Redesigning a nanobody against a DsbD N-terminal domain-containing protein

The target is a thiol:disulfide interchange protein DsbD N-terminal domain-containing protein from Bacteroidota.

Target sequence: MKKYIITGIFLLAANFLFAQIQNPVSWTTSSKKINDKTYEVHLTANLNSGWHIYSQHTPEGGPVPTSLTFTKNPLVTVEGKAKEVGKLEQHVEPLFGNIDVKQFSNKVDFVQLVKLKAPVKTSVNVAVEFMVCNDKQCLPPKTEKLSVALN

Starting nanobody, numbered sequentially along the chain: EVQLQASGGGFVQPGGSLRLSCAASGSPISKYDVGWFRQAPGKEREFVSAIANDADSTSYYADSVKGRFTISRDNSKNTVYLQMNSLRAEDTATYYCAPLDERLNSDDDDYWGQGTQVTVSS

This is the structural model for those sequences.
């Protein structure tokens, strides 16, 4: 009885430690109605000081570029690629074989245009694959699953 | 080009059930997202339900029919079904099925077809 309680506490404490070590990005979502059929979907990355995230347009062979994958919703058309709203930082990165790296610090907003096919309330589901780094390390690529209502 | 034919309408008492069929010809139903719509006299056509052509056959419902209607797809019979339970007088309408594409915003008679009449009355 006491052995299970001690073991349970240890496992919970270990999980807290891992969760608190490295979480330098948070995602927020919103939608903006442009007209009766058209919405902007905003996927905003907020980065801790010193951390950066990579543009969708970062060349292959370097850090994992941000990519958006929308789950099919037959009521919605996803129009083109998301625009990137933020201060683009660009440099040649020796750690990645001198590729031309494109990145954002502090905040970047990925803005996707979507259109409704019918006058209904619905949402979009998107998986955002990304990598974040600071001057000392990169974290493993991560996928954030987000749901955004089209109100 | 796919042609969708709605059928299975009829007269039913409140609280009753009907199953509508949306049979495809000219192309496999599996290629299309399919929607059900309805129009009562003097009203605009409104969305009822939709089923995606994805692996999970993801289903969508208008708030007015959630919990009462169930959409399904049988690719082997080239047909989409709408099971309507707990029917109410306000469900009385002509029901249409159509592939979900840009023609949803049109009044094209070839796209919408004739539909199938559902009448819920004592």
């Amino acid at each position: 009885m006491k052995k299970y309680i001690i073991t349970g506490i240890f496992l919970l404490a270990a999980n807290f430690l891992f969760a608190q070590i490295q979480n330098p990005v948070s995602w927020t979502t919103s939608s903006k109605k442009i007209n009766d059929k058209t919405y902007e979907v905003h996927l905003t990355a907020n980065l801790n000081s010193g951390w950066h995230i990579y543009s969708q347009h970062t060349p292959e062979g370097g850090p994992v570029p941000t990519s958006l994958t929308f789950t099919k919703n037959p009521l919605v058309t996803v129009e083109g690629k998301a625009k990137e709203v933020g201060k683009l930082e660009q440099h040649v990165e020796p750690l990645f074989g001198n590729i031309d790296v494109k990145q954002f610090s502090n905040k970047v907003d990925f803005v996707q245009l979507v259109k409704l096919k019918a006058p209904v309330k619905t949402s979009v589901n998107v998986a955002v694959e990304f990598m974040v780094c600071n001057d000392k390390q990169c974290l493993p690529p991560k996928t954030e699953k987000l749901s955004v209502a089209l109100n | 080009e796919v042609q969708l034919q709605a059928s299975g309408g009829g007269f039913v008492q409140p609280g009753g059930s009907l199953r509508l069929s949306c049979a495809a010809s000219g192309s496999p139903i599996s290629k299309y997202d399919v929607g059900w719509f309805r129009q009562a006299p003097g009203k605009e056509r409104e969305f009822v339900s939709a089923i995606a052509n994805d692996a999970d056959s993801t289903s969508y419902y208008a708030d007015s029919v959630k919990g009462r209607f169930t959409i399904s797809r049988d690719n082997s019979k080239n047909t989409v079904y709408l099971q309507m339970n707990s029917l109410r007088a306000e469900d009385t309408a002509t029901y249409y099925c159509a592939p979900l594409d840009e023609r949803l915003n049109s009044d094209d008679d070839d796209y919408w077809g004739q539909g199938t009449q559902v009448t819920v009355s004592s």

All structures and binding effects described here are computed rather than measured.

1. Should Leu100Lys and Leu104Ile be made in the binder's CDR3, recognition of the target is predicted to deteriorate. Leu100 rests against target Pro74 and Leu104 against target Lys117, but the variant cannot be placed reliably. A positive charge may be unwelcome on this lysine-rich surface, although the two replacements cannot be separated. The starting sequence remains the working design.

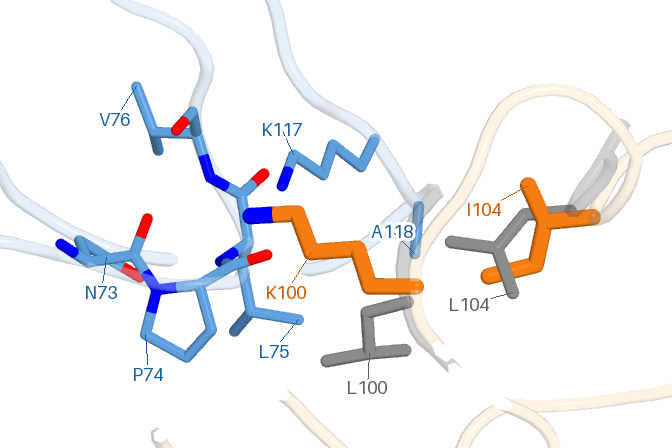
Leu100Lys and Leu104Ile, laid onto the earlier pose near target Pro74, Leu75 and Lys117, with old side chains gray, new ones orange and target residues blue. In every panel, a dashed line is a polar contact in that particular model; a bond that most other predictions lack is treated as absent in the text.

2. Following Ala50Gly and Ala52Pro in CDR2, the binder is expected to bind more weakly. Ala50 grazes target Leu75, and Ala52 lies against Pro74. Glycine removes a methyl group and proline constrains the backbone, so either might disturb this close fit. No dependable pose emerges, and both alanines stay.

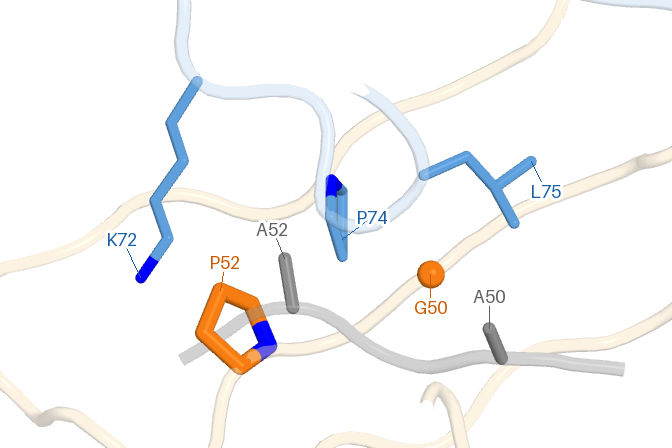
Ala50Gly and Ala52Pro beside target Lys72, Pro74 and Leu75.

3. With Asn53Tyr in CDR2 and Leu100Phe in CDR3, the modelled complex seems more loosely bound. Asn53 only brushes target Lys72, while Leu100 leans on Pro74. Two aromatic rings may be awkward to accommodate here, but the binding mode is too uncertain to show a clash. Neither is kept.

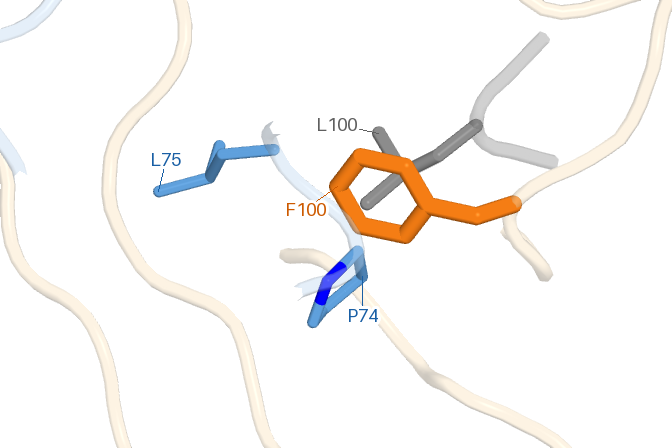
Leu100Phe beside target Pro74 and Leu75.

4. The Asp54Asn and Asn105Phe replacements, in CDR2 and CDR3, enhance predicted affinity. Position 54 skims target Lys72 either way. Asn105 hardly reaches target Lys37 and Lys117, whereas the phenylalanine ring lies across both, along with Leu116, Ala118 and Pro119. Binder Asp33 and Glu102 gain salt bridges to Lys117 and Lys37 respectively, and Leu100 takes over from Leu104 against Lys117. Both the packing and the charge pairing may contribute. This becomes the working design.

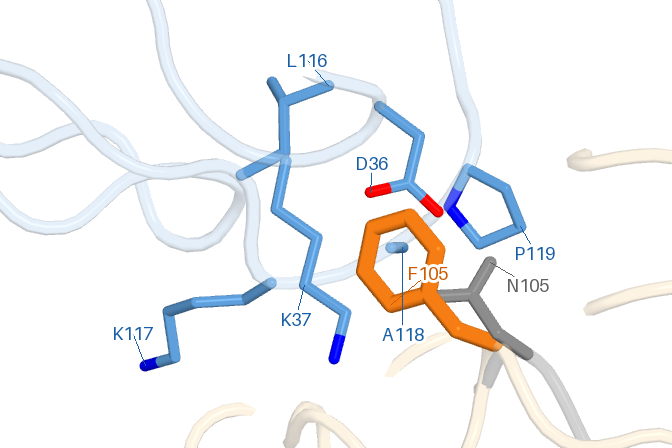
Asn105Phe near target Lys37 and Leu116 to Pro119, with the old binder laid onto the new pose.

5. Should Asp33Glu in CDR1 be combined with Phe105Asn, predicted recognition deteriorates sharply. Asp33 bridges target Lys72 and Lys117 and touches Pro74. Glutamate keeps the charge, but its extra methylene may misplace it, just as the ring at 105 is withdrawn. With no reliable pose, I cannot apportion the loss. The working design stands.

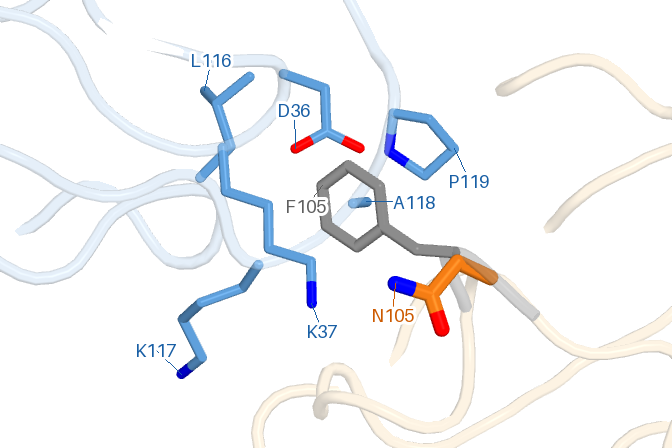
Phe105Asn laid onto the earlier pose, near target Lys37 and Leu116 to Pro119.

6. Following Ala50Phe and Asn54Asp, the binder is computed to bind more weakly. Ala50 now sits against target Pro74, while Asn54 is only marginally in touch with Lys72. The variant finds no convincing placement, perhaps because a ring cannot fit where a methyl group already meets the target. Both replacements are dropped.

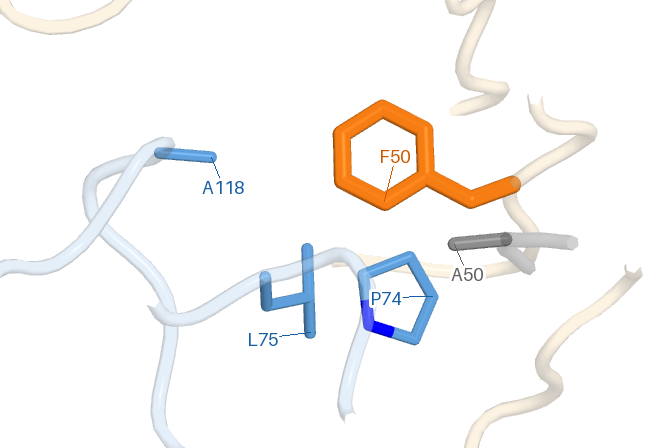
Ala50Phe beside target Pro74, Leu75 and Ala118.

7. With Asn53Trp and Phe105Glu, the predicted complex seems more loosely bound. Asn53 has no lasting contact to lose, but Phe105 covers target Lys37 and Leu116 to Pro119. A carboxylate may suit that partly nonpolar patch poorly despite the lysines, or tryptophan may disturb CDR2. The pose is unresolved, and the working design is unchanged.

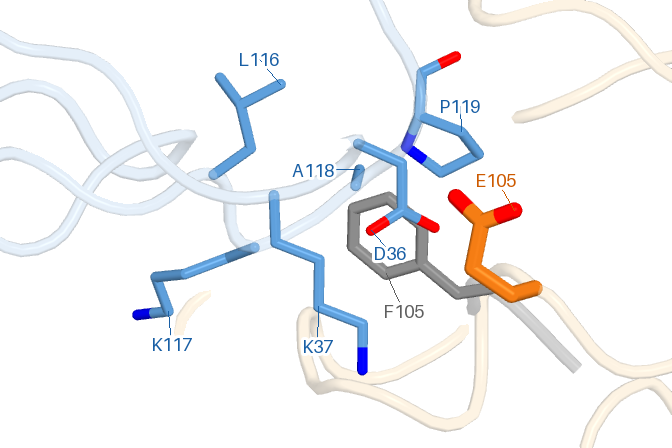
Phe105Glu laid onto the earlier pose, near target Lys37, Lys117 and Pro119.

8. The Asp33Met and Leu100Tyr replacements greatly reduce predicted affinity. Methionine cannot form Asp33's salt bridges to target Lys72 and Lys117, and tyrosine brings a large, polar-tipped ring where leucine meets Pro74, Leu75 and Lys117. No trustworthy pose results. Changing both neighbours of Lys117 probably undermines the centre of the interface, and the variant is set aside.

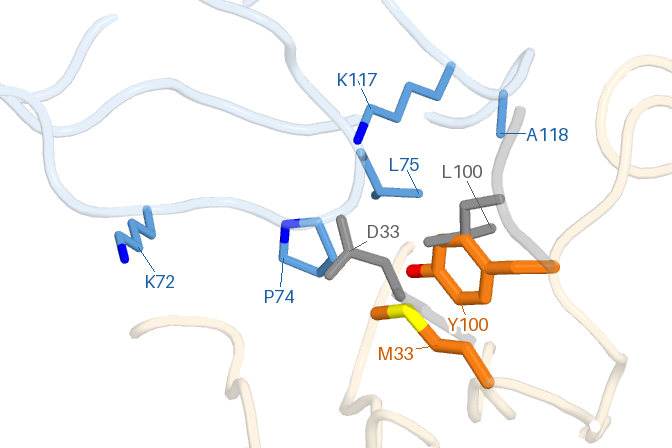
Asp33Met and Leu100Tyr among target Lys72, Pro74, Leu75 and Lys117.

9. Should Thr58Ser in CDR2 and Asp101Glu in CDR3 be made, recognition is predicted to continue essentially unaltered. Serine gives up threonine's faint contacts with target Lys72 and Pro74, and either acid at 101 merely grazes Lys117. These look like conservative changes to side chains that contribute little. Neither is carried forward.

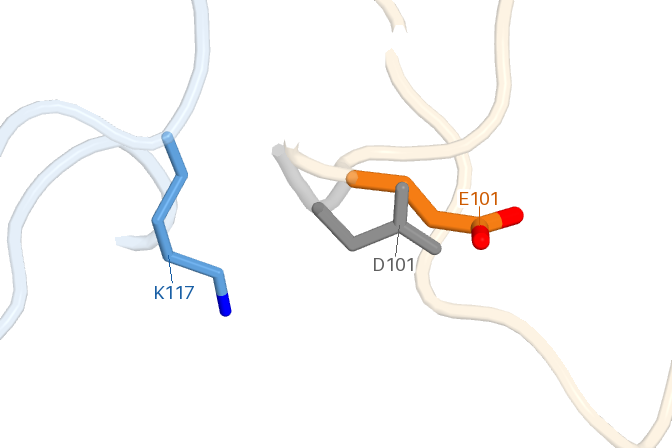
Asp101Glu beside target Lys117.

10. Following Ile51Val in CDR2 and Phe105Tyr, the binder is expected to bind more weakly. Valine loses a slight contact with target Pro74. Tyrosine keeps most of the ring's packing and hydrogen-bonds to the backbone of target Leu116 and Ala118, but no longer lies against Lys117. The new bonds may not repay the cost of taking a hydroxyl out of water. The working design stays.

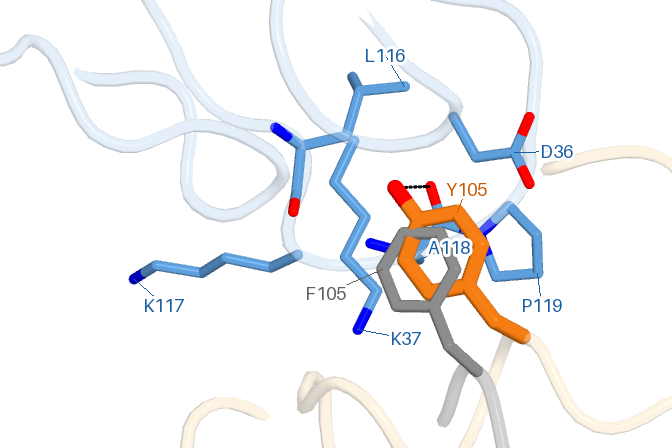
Phe105Tyr beside target Leu116, Lys117 and Ala118.

11. With Leu100Phe and Phe105Tyr, the modelled complex seems more loosely bound. Phe100 reaches the same target residues as leucine: Pro74, Leu75 and Lys117. Tyr105 again makes its backbone hydrogen bonds, this time losing packing on Leu116, and the salt bridge from binder Glu102 to target Lys37 disappears. Tyrosine is common to both weaker variants, though never tested alone. This pair is also dropped.

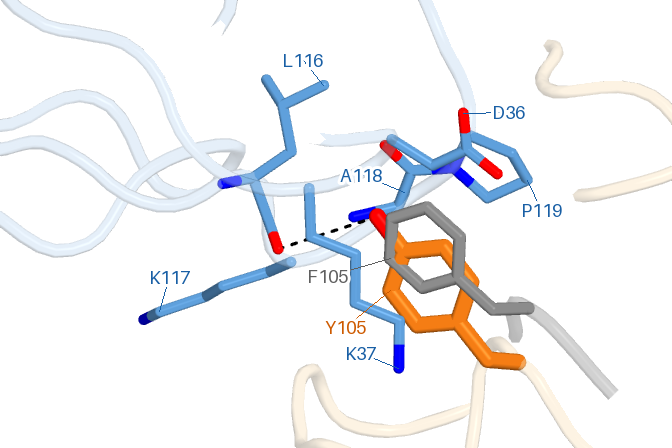
Phe105Tyr near target Lys37, Leu116 and Ala118.

12. The Ala55Asp, Asp101Gly and Asp110Ser replacements enhance predicted affinity. Positions 55, in CDR2, and 110, in CDR3, make no steady contact before or after. Asp101 only grazes target Lys117, whereas Gly101 forms a backbone-to-backbone hydrogen bond with it. Shedding the acid may let the loop approach more closely, though the other two changes could contribute. The gain comes despite lost packing by binder Phe47 on target Val120, Tyr60 on Asn73 and Leu100 on Leu75. All three replacements enter the working design.

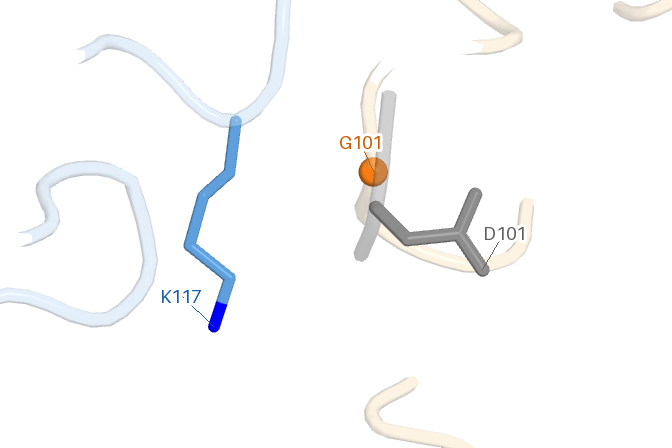
Asp101Gly beside target Lys117.

13. Should Ala52Ser and Phe105Asn be made, recognition is predicted to improve. Neither residue at 52 holds a contact in this setting, and Asn105 trades the ring's broad packing for a light touch on target Lys37. Binder Leu104 moves from target Ala118 onto Lys37 and Lys117, framework Glu44 meets Lys121, and Glu102 loses its salt bridge. The contacts do not fully explain the gain, but with Gly101 present, Leu104 may be able to stand in for the ring. This is the new working design, and it casts suspicion on Asp33Glu in variant 5.

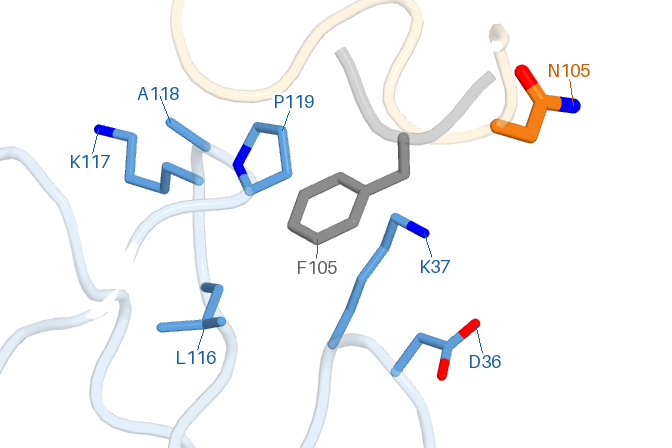
Phe105Asn near target Asp36, Lys37 and Leu116 to Pro119.

14. Following Asn54Asp and Leu104Phe, the binder is computed to bind about as strongly as before. Position 54 stays clear of the target. Phe104 extends leucine's packing to target Leu116, Ala118 and Pro119 and adds a backbone hydrogen bond with Lys37. Binder Glu102 and Ser106 gain hydrogen bonds to Lys37 and Asp36 respectively, but Glu102 also approaches target Glu79, and that repulsion may offset the gains. The working design is retained.

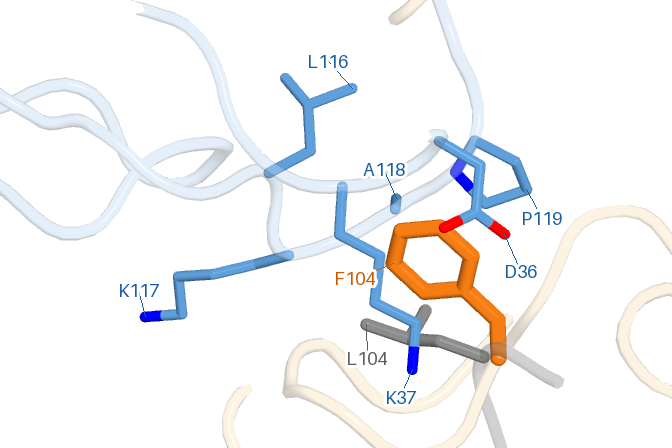
Leu104Phe beside target Lys37 and Leu116 to Pro119.

15. With Ala50Arg and Leu104Phe, the predicted complex seems far more loosely bound. The contacts of Ala50 with target Pro74, and of Leu104 with Lys37 and Lys117, give way to no credible pose. Since Phe104 is tolerated in variant 14, arginine is the likelier cause, bringing bulk and positive charge to a close nonpolar contact. The variant is discarded.

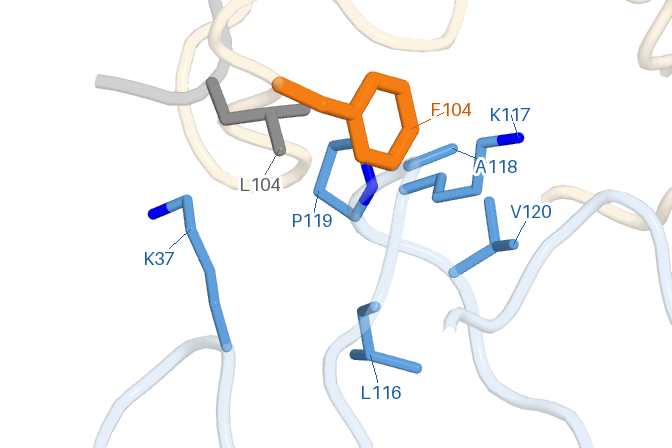
Leu104Phe laid onto the earlier pose, near target Lys37 and Leu116 to Val120.

16. The CDR3 replacements Pro99Gln, Gly101Thr and Leu104Glu are roughly neutral for predicted affinity. Position 99 brushes target Lys117 either way, and Thr101 preserves the backbone hydrogen bond, so glycine is not essential for it. Glu104 abandons leucine's packing on Lys37 and Lys117. Binder Glu102 may compensate by hydrogen-bonding to target Thr77 and lying against Lys115, although it nears Glu79. None of the three is adopted.

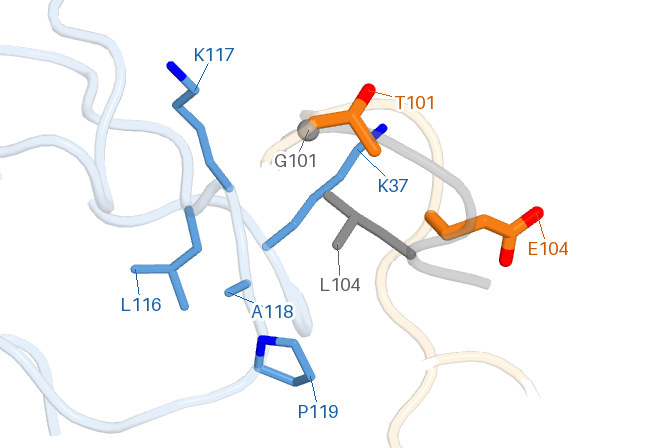
Gly101Thr and Leu104Glu near target Lys37 and Lys117.

17. Should Gly101Glu and Tyr111Trp be made in CDR3, predicted recognition deteriorates. Glu101, like the earlier acids here, scarcely contacts target Lys117, and the backbone hydrogen bond is gone. Trp111 loses tyrosine's packing on Pro119, and Leu104 leaves Lys117. Binder Glu102 again bonds to target Thr77 while approaching Glu79. Either replacement could account for the loss, and neither is kept.

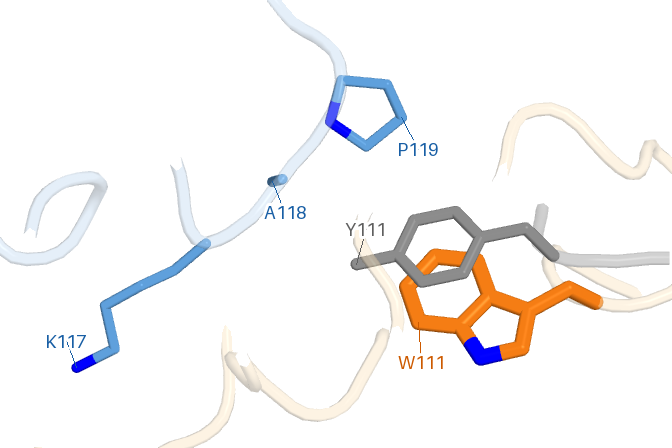
Tyr111Trp beside target Lys117, Ala118 and Pro119.

The best design overall is variant 13, which carries Ala52Ser, Asp54Asn, Ala55Asp, Asp101Gly and Asp110Ser, with position 105 back at asparagine. It is predicted to bind far better than the starting nanobody, with moderate confidence in the modelled interface.

Final sequence: EVQLQASGGGFVQPGGSLRLSCAASGSPISKYDVGWFRQAPGKEREFVSAISNNDDSTSYYADSVKGRFTISRDNSKNTVYLQMNSLRAEDTATYYCAPLGERLNSDDDSYWGQGTQVTVSS

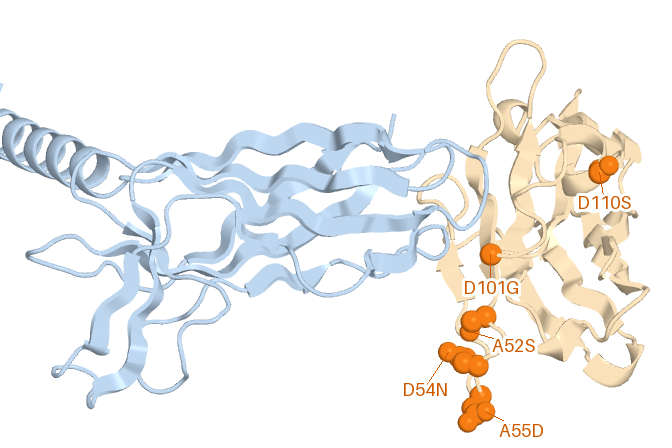
The whole final complex, with the target pale blue, the binder pale orange and side chains that differ from the start as orange spheres.

The predictions favor a binder that grips target Lys117 in several ways: a salt bridge from Asp33, aliphatic packing from Leu100 and Leu104, and a backbone hydrogen bond from position 101, seen with glycine or threonine but with neither acid. Target Pro74 and Leu75 take nonpolar partners, with binder Ala50, Tyr60 and Leu100 on the proline, Phe37 on the leucine and Phe47 on both. The framework also covers Ala118 to Val120 through Phe37, Arg45 and Trp112, helped by CDR3 Tyr111 on Pro119, while Glu44 pairs with target Lys121.

Although every replacement is tested alongside others, the predictions favor keeping aspartate at binder position 33, alanine at 50 and leucine at 100, and avoiding bulk or positive charge near target Pro74. Position 104 is more forgiving, and a ring at 105 proves dispensable. Extra contacts at those two positions do not by themselves bring tighter predicted binding.